Engineer: The target is a HicB-like antitoxin domain-containing protein from Lentilactobacillus: MKSDIVIYPVVLVEDGSHYFVEAPDFPNGFTQGDNMIDAIKMAMDLIGNLLQDKTNYPKPSEIGTISLKANEQVVYVSVDLTEFRMQHPEVTKIAVEIPAYLDQLAREHELNLSQVTTSVLKTKFGC

The starting binder is a nanobody, numbered sequentially along its chain: DVQLVESGGGLVQPGGSLRLSCAASESLASILIVAWYRQGPGEQRELVAVIMGEKYTRYADSVKGRFTISRDNAKNMVYLLMSNLRPEDTAVYYCNRGNGRPWGQGTQVTVSS

Here is the predicted structure of the unmutated complex.
């Protein structure tokens, strides 16, 4: 599977008890973390969530064009969208027909049919 | 999940003032970031102001010095005080708490000479 990696600048804003994140290339690109490392992780998650269902991505801002106040700093954040999509799959509901005796056996053995189906499909397609 | 509802829009003359309100359905104290956006006729939605925590604010250049964003956690409200309004401030104004949240209906502000 070919990696689809994006890199965007984000502004980290320290307020003493939190770090706030602004992603200037995204109109609603805000998040926060409990500390700097957590804020960077939340920024990665933010960008992943904003782009996971897109095929076209905004052009990243140049760091030199971003104005910073004294309690602000800018970092680049990298997100592997291929990996992100695999770790945050959208779920759907489908209806399938199976023999009743297998449904009964699955219930008796406390099998989760969603997990079993997902596992089999992952194996079949090499995911 | 906390819903945000915009209100306070209306018709105003150039140079006038309005205060927009963003009411939270539950405690605002758990919502650290709230932003105001606007969308004029035929335009893309643009950021107007953001408040992060209690006092960290950021404004679009076009409104800096004229608009003030604030929050009152006791009332579960975020406000946008708009002063010295201009016709180009005419838009539907929206508040939003962060990425992935749906947009509300907004509140119309019309500045007419």
């Amino acid at each position: 599977m070919k990696s689809d990696i994006v890199i965007y600048p984000v502004v980290l804003v320290e307020d003493g008890s939190h770090y706030f994140v602004e992603a200037p290339d995204f109109p609603n690109g805000f998040t926060q973390g409990d500390n700097m490392i957590d804020a960077i992780k939340m920024a990665m998650d933010l960008i992943g969530n904003l782009l996971q269902d897109k095929t076209n991505y905004p052009k990243p801002s140049e760091i030199g064009t971003i104005s910073l106040k004294a309690n602000e700093q800018v970092v680049y954040v990298s997100v592997d969208l291929t990996e992100f999509r695999m770790q945050h799959p959208e779920v759907t509901k489908i209806a399938v027909e199976i023999p009743a005796y297998l449904d009964q056996l699955a219930r008796e053995h406390e099998l989760n049919l969603s997990q079993v189906t997902t596992s089999v499909l992952k194996t079949k397609f090499g995911c | 999940d906390v819903q945000l509802v915009e209100s306070g829009g209306g018709l105003v003359q150039p140079g006038g003032s309005l205060r927009l309100s963003c009411a939270a359905s539950e405690s605002l104290a758990s919502i650290l970031i709230v932003a105001w956006y606007r969308q004029g006729p035929g335009e893309q939605r643009e950021l107007v102001a953001v408040i992060m925590g209690e006092k960290y604010t950021r404004y679009a250049d076009s409104v800096k010095g004229r608009f003030t964003i604030s929050r009152d956690n006791a009332k579960n409200m975020v406000y946008l005080l708009m002063s010295n309004l201009r016709p180009e401030d005419t838009a539907v104004y929206y508040c939003n708490r962060g990425n992935g949240r749906p947009w509300g209906q907004g509140t119309q502000v019309t500045v007419s000479s």

Analyst: Every structure and outcome here comes from computational prediction, with nothing measured in a lab.

Engineer: The first round is Leu32→Arg in the binder's CDR1, where leucine rests against target His18, Phe20 and Gln32. Is it an upgrade?

Analyst: No, more of a predicted sidegrade, so the starting design remains our reference. Arginine keeps the Phe20 contact and forms a salt bridge with target Asp15, which may offset the lost packing.

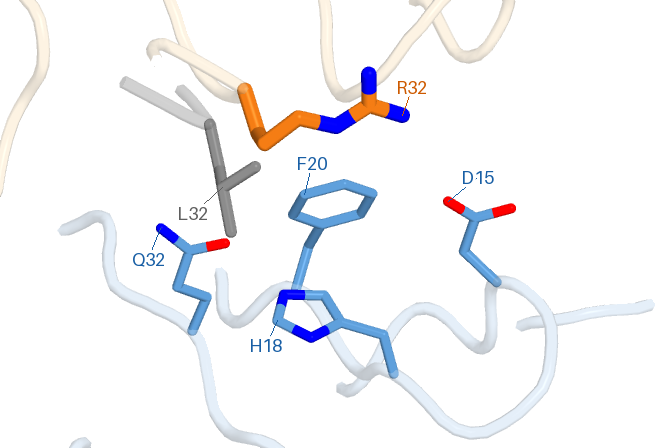
Leu32→Arg, with the old side chain gray, the new one orange, and target Asp15, His18, Phe20 and Gln32 blue. The close-ups each come from a single predicted structure, whose polar contacts are dashed; the discussion ignores those that don't recur across predictions.

Engineer: Next is Ile33→Tyr/Arg58→Gly. Binder Ile33 lies against target Phe20, Phe30 and Thr31, while Arg58 in CDR2 forms salt bridges with target Glu22 and Glu72. True or false: this no longer binds as well as the reference.

Analyst: True, it is predicted to bind less well. No reliable binding arrangement emerges, and the pair alone cannot tell us which edit is responsible.

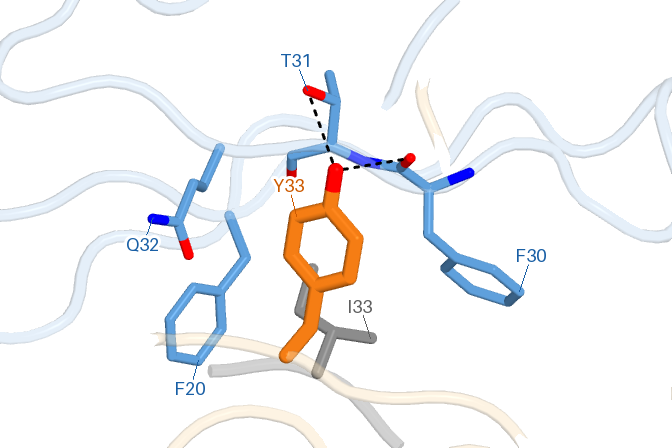
Ile33→Tyr beside target Phe20, Phe30, Thr31 and Gln32.

Engineer: Is Ile33→Tyr alone, facing those same phenylalanines, likely to reinforce the interaction?

Analyst: No, the prediction has it undermined. The binder's placement is again uncertain; perhaps tyrosine is too bulky for that spot.

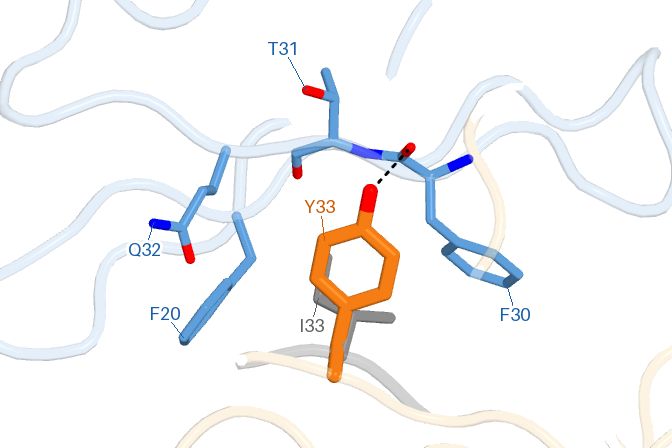
Ile33→Tyr with target Phe20, Phe30 and Thr31.

Engineer: Arg58→Pro replaces the binder's partner for target Glu22 and Glu72. Rate it positive, negative or null for affinity.

Analyst: Negative, as modelled, with no dependable docking. Proline cannot pair with those acids and may also distort the backbone.

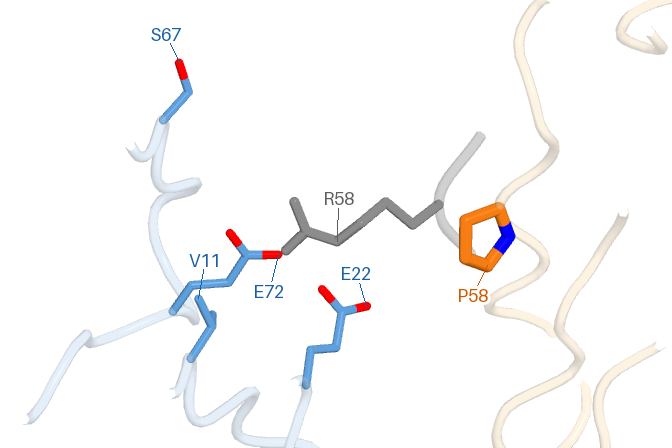
Arg58→Pro near target Val11, Glu22, Ser67 and Glu72.

Engineer: Binder Ile33 sits on target Phe20, Phe30 and Thr31, and Gly53 in CDR2 just grazes Phe20. Would Ile33→Ser/Gly53→Val strengthen the grip?

Analyst: No, predicted binding stays roughly where it was, and the reference stands. Serine touches Phe20 and hydrogen-bonds to target Gln32, while valine meets target His18. Nearby packing reshuffles, so gains and losses may cancel.

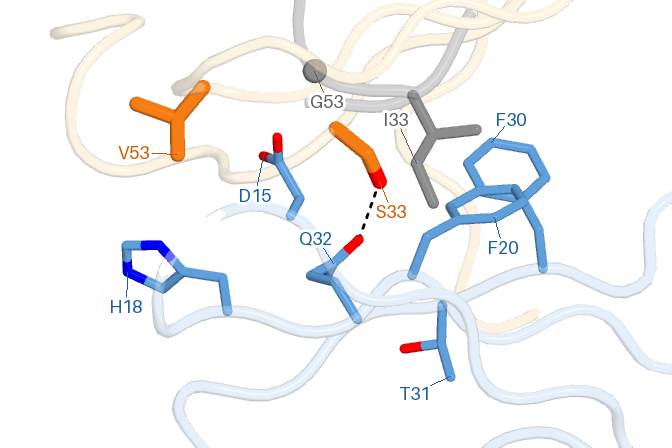
Ile33→Ser/Gly53→Val among target His18, Phe20, Phe30 and Gln32.

Engineer: Binder Met52 contacts target Phe20. Asn99 in CDR3 touches target Leu46 and shares a backbone hydrogen bond with target Asn28. Is Met52→Ile/Asn99→Tyr stronger or weaker than the reference?

Analyst: Weaker, by prediction. The complex is too uncertain to read contacts from, and either edit could be the cause.

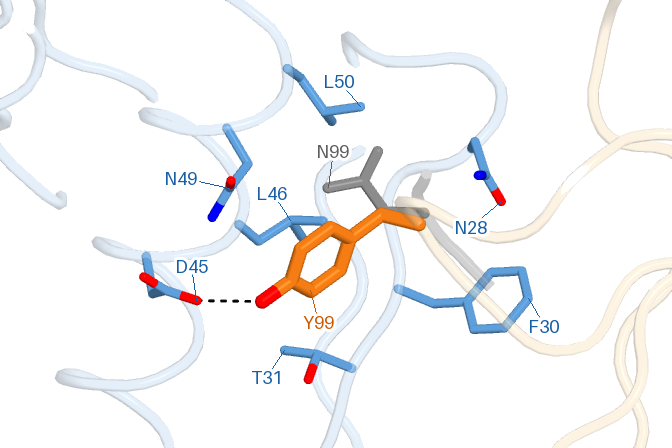
Asn99→Tyr near target Asn28, Phe30 and Leu46.

Engineer: Leu32→Ile reshapes the side chain lying on target His18, Phe20 and Gln32. Is it an upgrade?

Analyst: No, a predicted downgrade, without a settled binding position. Since arginine is tolerated here, the trouble may be isoleucine's branching next to the backbone.

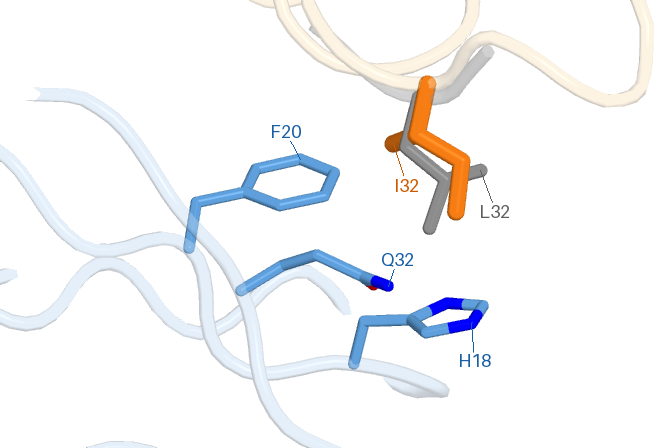
Leu32→Ile beside target His18, Phe20 and Gln32.

Engineer: Gly98 in CDR3 only brushes target Asn28 and Phe30. True or false: with Gly98→Pro, the binder no longer binds as well as the reference.

Analyst: False; it is predicted to bind far better and becomes the reference. Proline settles against Phe30, and binder Ile33, Met52 and Tyr56 gain packing on target Gln32, Phe30 and Phe20, respectively. Hydrogen bonds to target Pro27 and Lys69 drop away. The ring plausibly stiffens the loop while covering an aromatic surface.

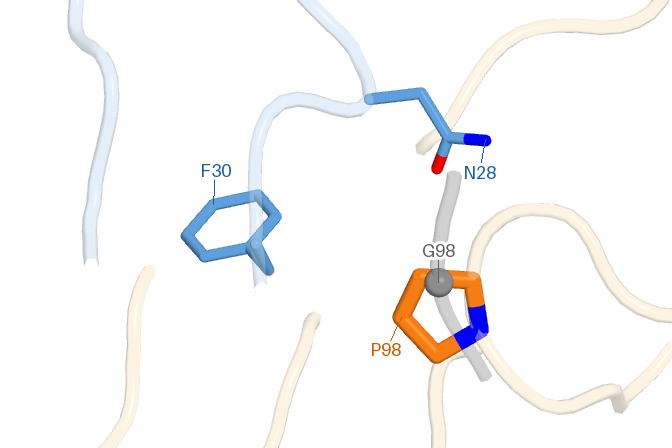
Gly98→Pro beside target Asn28 and Phe30.

Engineer: Binder Gly53 skims target Phe20, and binder Asn99 hydrogen-bonds to target Asn28. Is Gly53→Glu/Asn99→Gly likely to reinforce the interaction?

Analyst: No, it is expected to be badly undermined. Glutamate hydrogen-bonds to target Asp15, Ser17 and His18, but the Asn28 bond goes, binder Tyr56 loses hydrogen bonds, and binder Glu54 approaches Asp15. Repulsion and lost bonds may outweigh the gains, though neither edit is isolated.

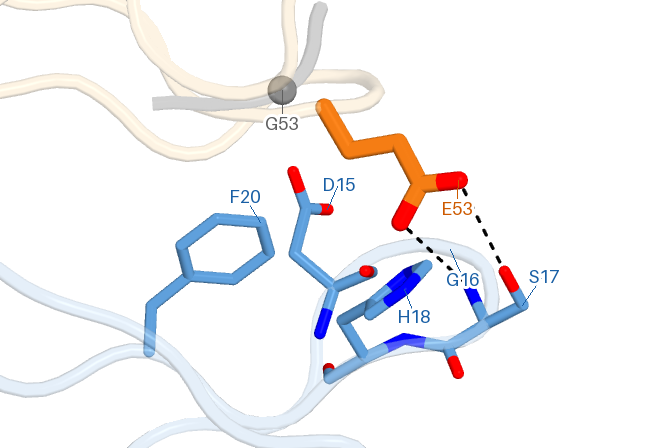
Gly53→Glu near target Asp15, Ser17 and His18.

Engineer: Binder Leu32 covers target His18, Phe20 and Gln32; binder Arg58 now touches target Phe30 as well as the glutamates. Rate Leu32→Ala/Arg58→Ala positive, negative or null for affinity.

Analyst: Strongly negative, as computed. Ala32 hardly reaches the target and Ala58 holds no lasting contact. Both seem too short, but their shares of the loss are unknown.

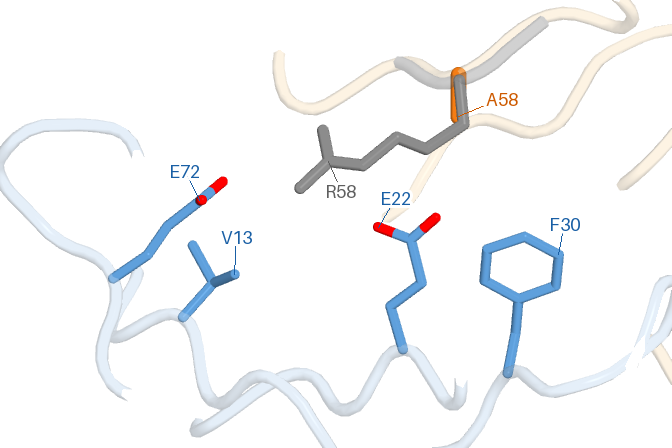
Arg58→Ala with target Glu22, Phe30 and Glu72.

Engineer: Would Arg58→His, at the salt bridges to target Glu22 and Glu72, strengthen the grip?

Analyst: No, it weakens the predicted grip. Histidine still touches target Phe30, but the bridges vanish, probably because it is shorter and mostly uncharged.

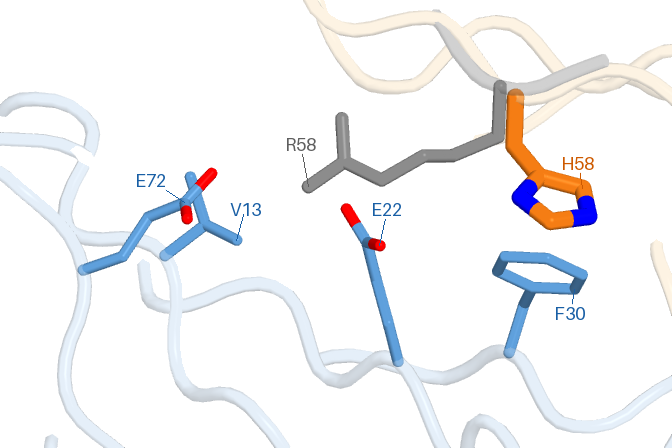
Arg58→His near target Glu22, Phe30 and Glu72.

Engineer: Tyr56 in CDR2 lies across target Val13, Asp15, Phe20 and Asn71, hydrogen-bonding to Asn71 and the target's Glu14 backbone. Is Tyr56→Glu stronger or weaker than the reference?

Analyst: Weaker, in the prediction. Glutamate keeps the Val13 contact and the Asn71 bond but sits near target Glu72. Losing the ring and bringing like charges together probably both hurt.

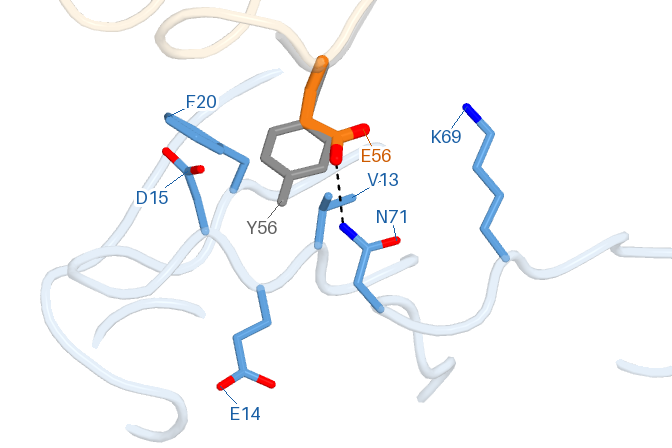
Tyr56→Glu among target Val13, Glu14, Asp15, Phe20 and Asn71.

Engineer: Arg58→Tyr puts a ring where arginine meets target Glu22, Glu72 and Phe30. Is it an upgrade?

Analyst: No, a large predicted downgrade. Only the Phe30 contact remains, suggesting that aromatic packing cannot replace the charge pairing.

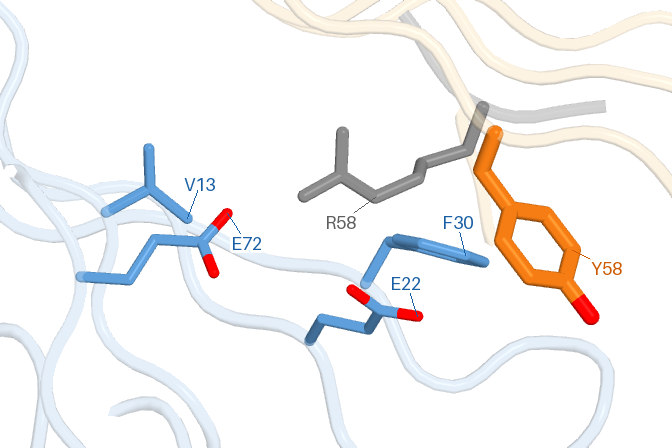
Arg58→Tyr beside target Glu22, Phe30 and Glu72.

Engineer: Binder Gly53 has only a glancing contact with target Phe20. True or false: with Gly53→Tyr, binding falls short of the reference.

Analyst: True, it is predicted to bind far less well. Tyrosine scarcely meets target Asp15 and Phe20, and binder Tyr56 loses its bond to target Glu14. Those contacts don't explain so large a drop.

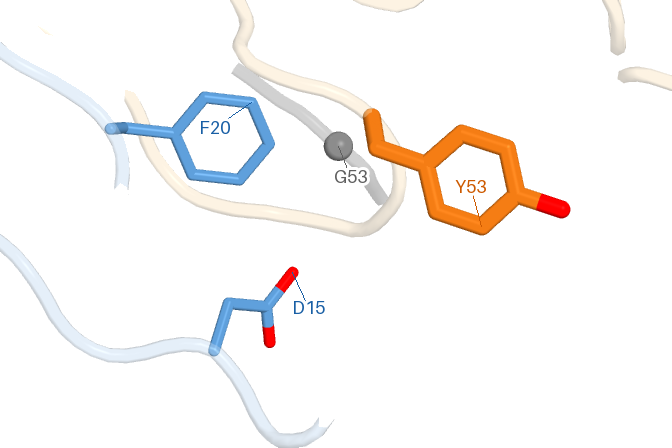
Gly53→Tyr near target Asp15 and Phe20.

Engineer: Binder Ile33 nestles against target Phe20, Phe30, Thr31 and Gln32. Would Ile33→Leu strengthen the grip?

Analyst: No, modelled binding stays about level, so isoleucine is kept. Leucine reaches the same residues, although binder Tyr56 again loses its Glu14 bond. Similar size and hydrophobicity apparently suffice.

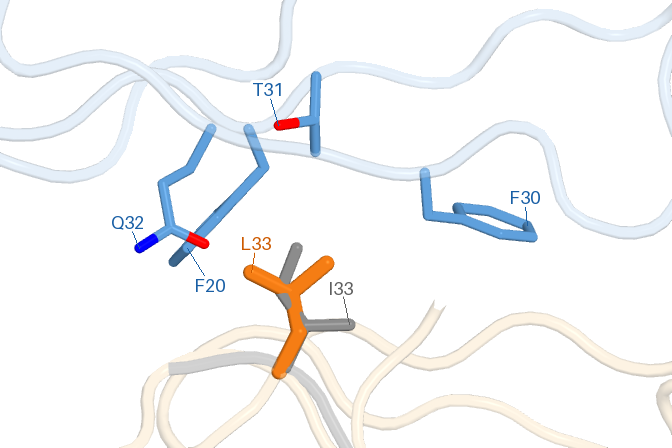
Ile33→Leu among target Phe20, Phe30, Thr31 and Gln32.

Engineer: Ile33→Lys/Arg58→Trp changes the binder's contacts with both that aromatic patch and the target glutamates. Is it stronger or weaker than the reference?

Analyst: Much weaker, by prediction, with no trustworthy complex. Burying lysine's charge and giving up the salt bridges could each contribute.

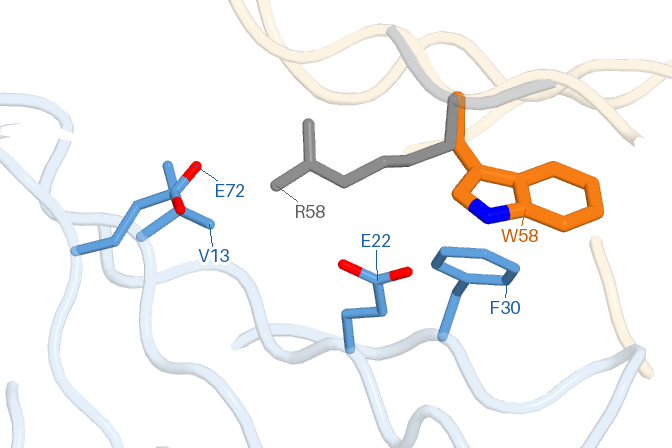
Arg58→Trp, laid onto the earlier design's pose, near target Glu22, Phe30 and Glu72.

Engineer: Ile33→Tyr returns, now with Pro98 in the binder and the isoleucine touching target Phe20, Phe30, Thr31 and Gln32. Is the interaction likely to be reinforced?

Analyst: No, it is predicted to be severely undermined. The binder cannot be placed reliably, which again suggests too little room for tyrosine.

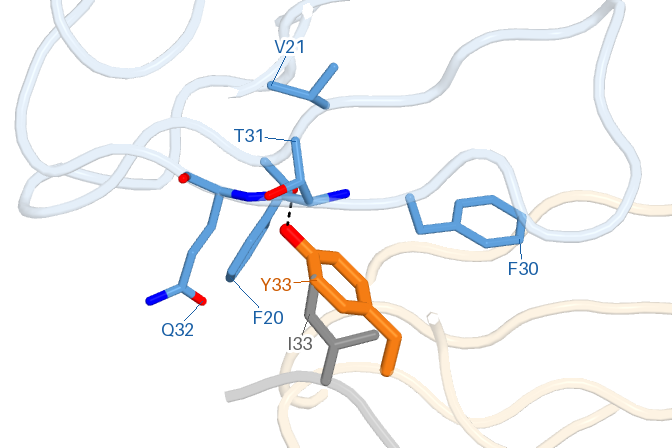
Ile33→Tyr with target Phe20, Val21, Phe30, Thr31 and Gln32.

Engineer: Binder Tyr56 spans target Val13, Asp15 and Phe20 and bonds to Glu14 and Asn71; binder Asn99 bonds to target Asn28. Rate Tyr56→His/Asn99→Gln positive, negative or null for affinity.

Analyst: Positive, as predicted, and this becomes the reference. Histidine keeps the packing on Val13, Asp15 and Phe20 and hydrogen-bonds to Asp15. Glutamine bonds to the Asn28 backbone and reaches target Leu46. A compact polar ring and a longer amide may each help, but the credit belongs to the pair.

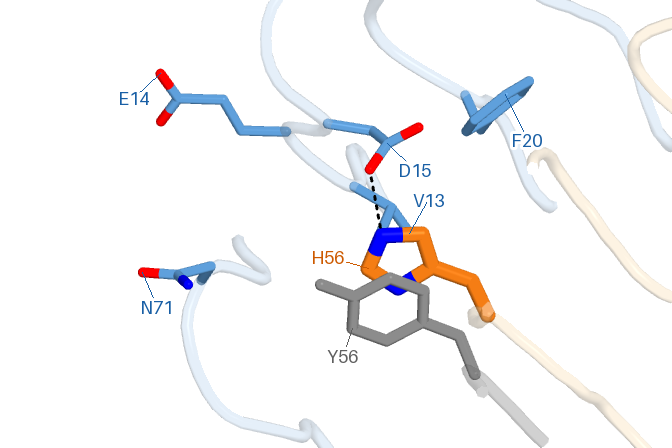
Tyr56→His among target Val13, Asp15, Phe20 and Asn71.

Engineer: Binder Arg58 still bridges target Glu22 and Glu72, close to the like-charged target Lys69. Arg101 in CDR3 has no consistent contact. Is Arg58→Thr/Arg101→Gln an upgrade?

Analyst: No, a predicted downgrade. Threonine hydrogen-bonds to Glu22 and touches target Phe30, and glutamine bonds to target Gln115, while binder His56 loses its Asp15 bond. The missing salt bridges are a plausible cause, though the edits aren't separated.

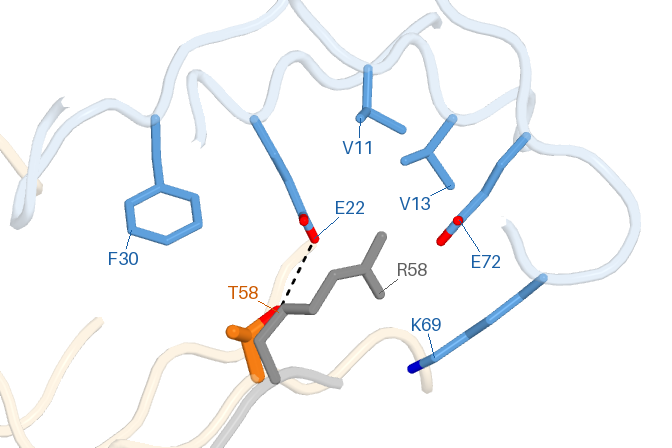
Arg58→Thr near target Glu22, Phe30, Lys69 and Glu72.

Engineer: Which design is best overall?

Analyst: The one carrying Tyr56→His/Gly98→Pro/Asn99→Gln, which has a confidently modelled interface and is predicted to bind far better than the start: DVQLVESGGGLVQPGGSLRLSCAASESLASILIVAWYRQGPGEQRELVAVIMGEKHTRYADSVKGRFTISRDNAKNMVYLLMSNLRPEDTAVYYCNRPQGRPWGQGTQVTVSS

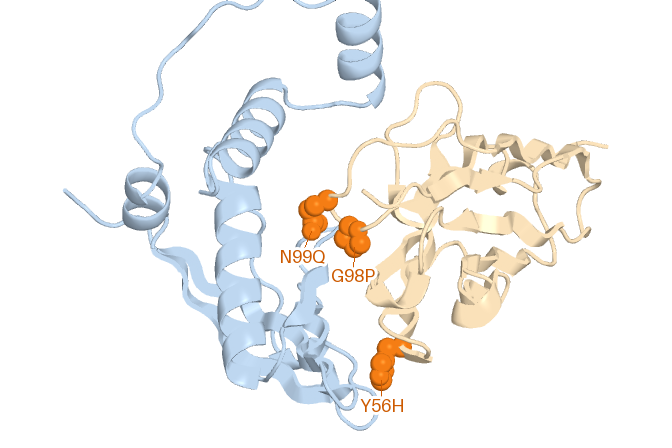
The final complex, with the target pale blue, the binder pale orange, and the side chains from Tyr56→His/Gly98→Pro/Asn99→Gln as orange spheres.

Engineer: What does this target want from a binder?

Analyst: The predictions favor a close hydrophobic cover over target Phe20 and Phe30, supplied by binder Leu32, Ile33, Leu47, Val50, Met52 and Pro98. Proline at 98 is the one edit that brings a large computed gain by itself. Position 33 suits isoleucine or leucine, and accepts serine alongside Val53, while position 32 takes leucine or arginine.

Around that patch, they favor arginine at binder position 58, whose length and positive charge suit target Glu22 and Glu72. They also favor binder His56 and Gln99 together: a ring that packs and hydrogen-bonds at target Asp15, and an amide that reaches target Asn28 and Leu46.

They argue against replacing binder Arg58, and against tyrosine at 33 or 53, isoleucine at 32, and added negative charge in CDR2, which faces acidic target residues.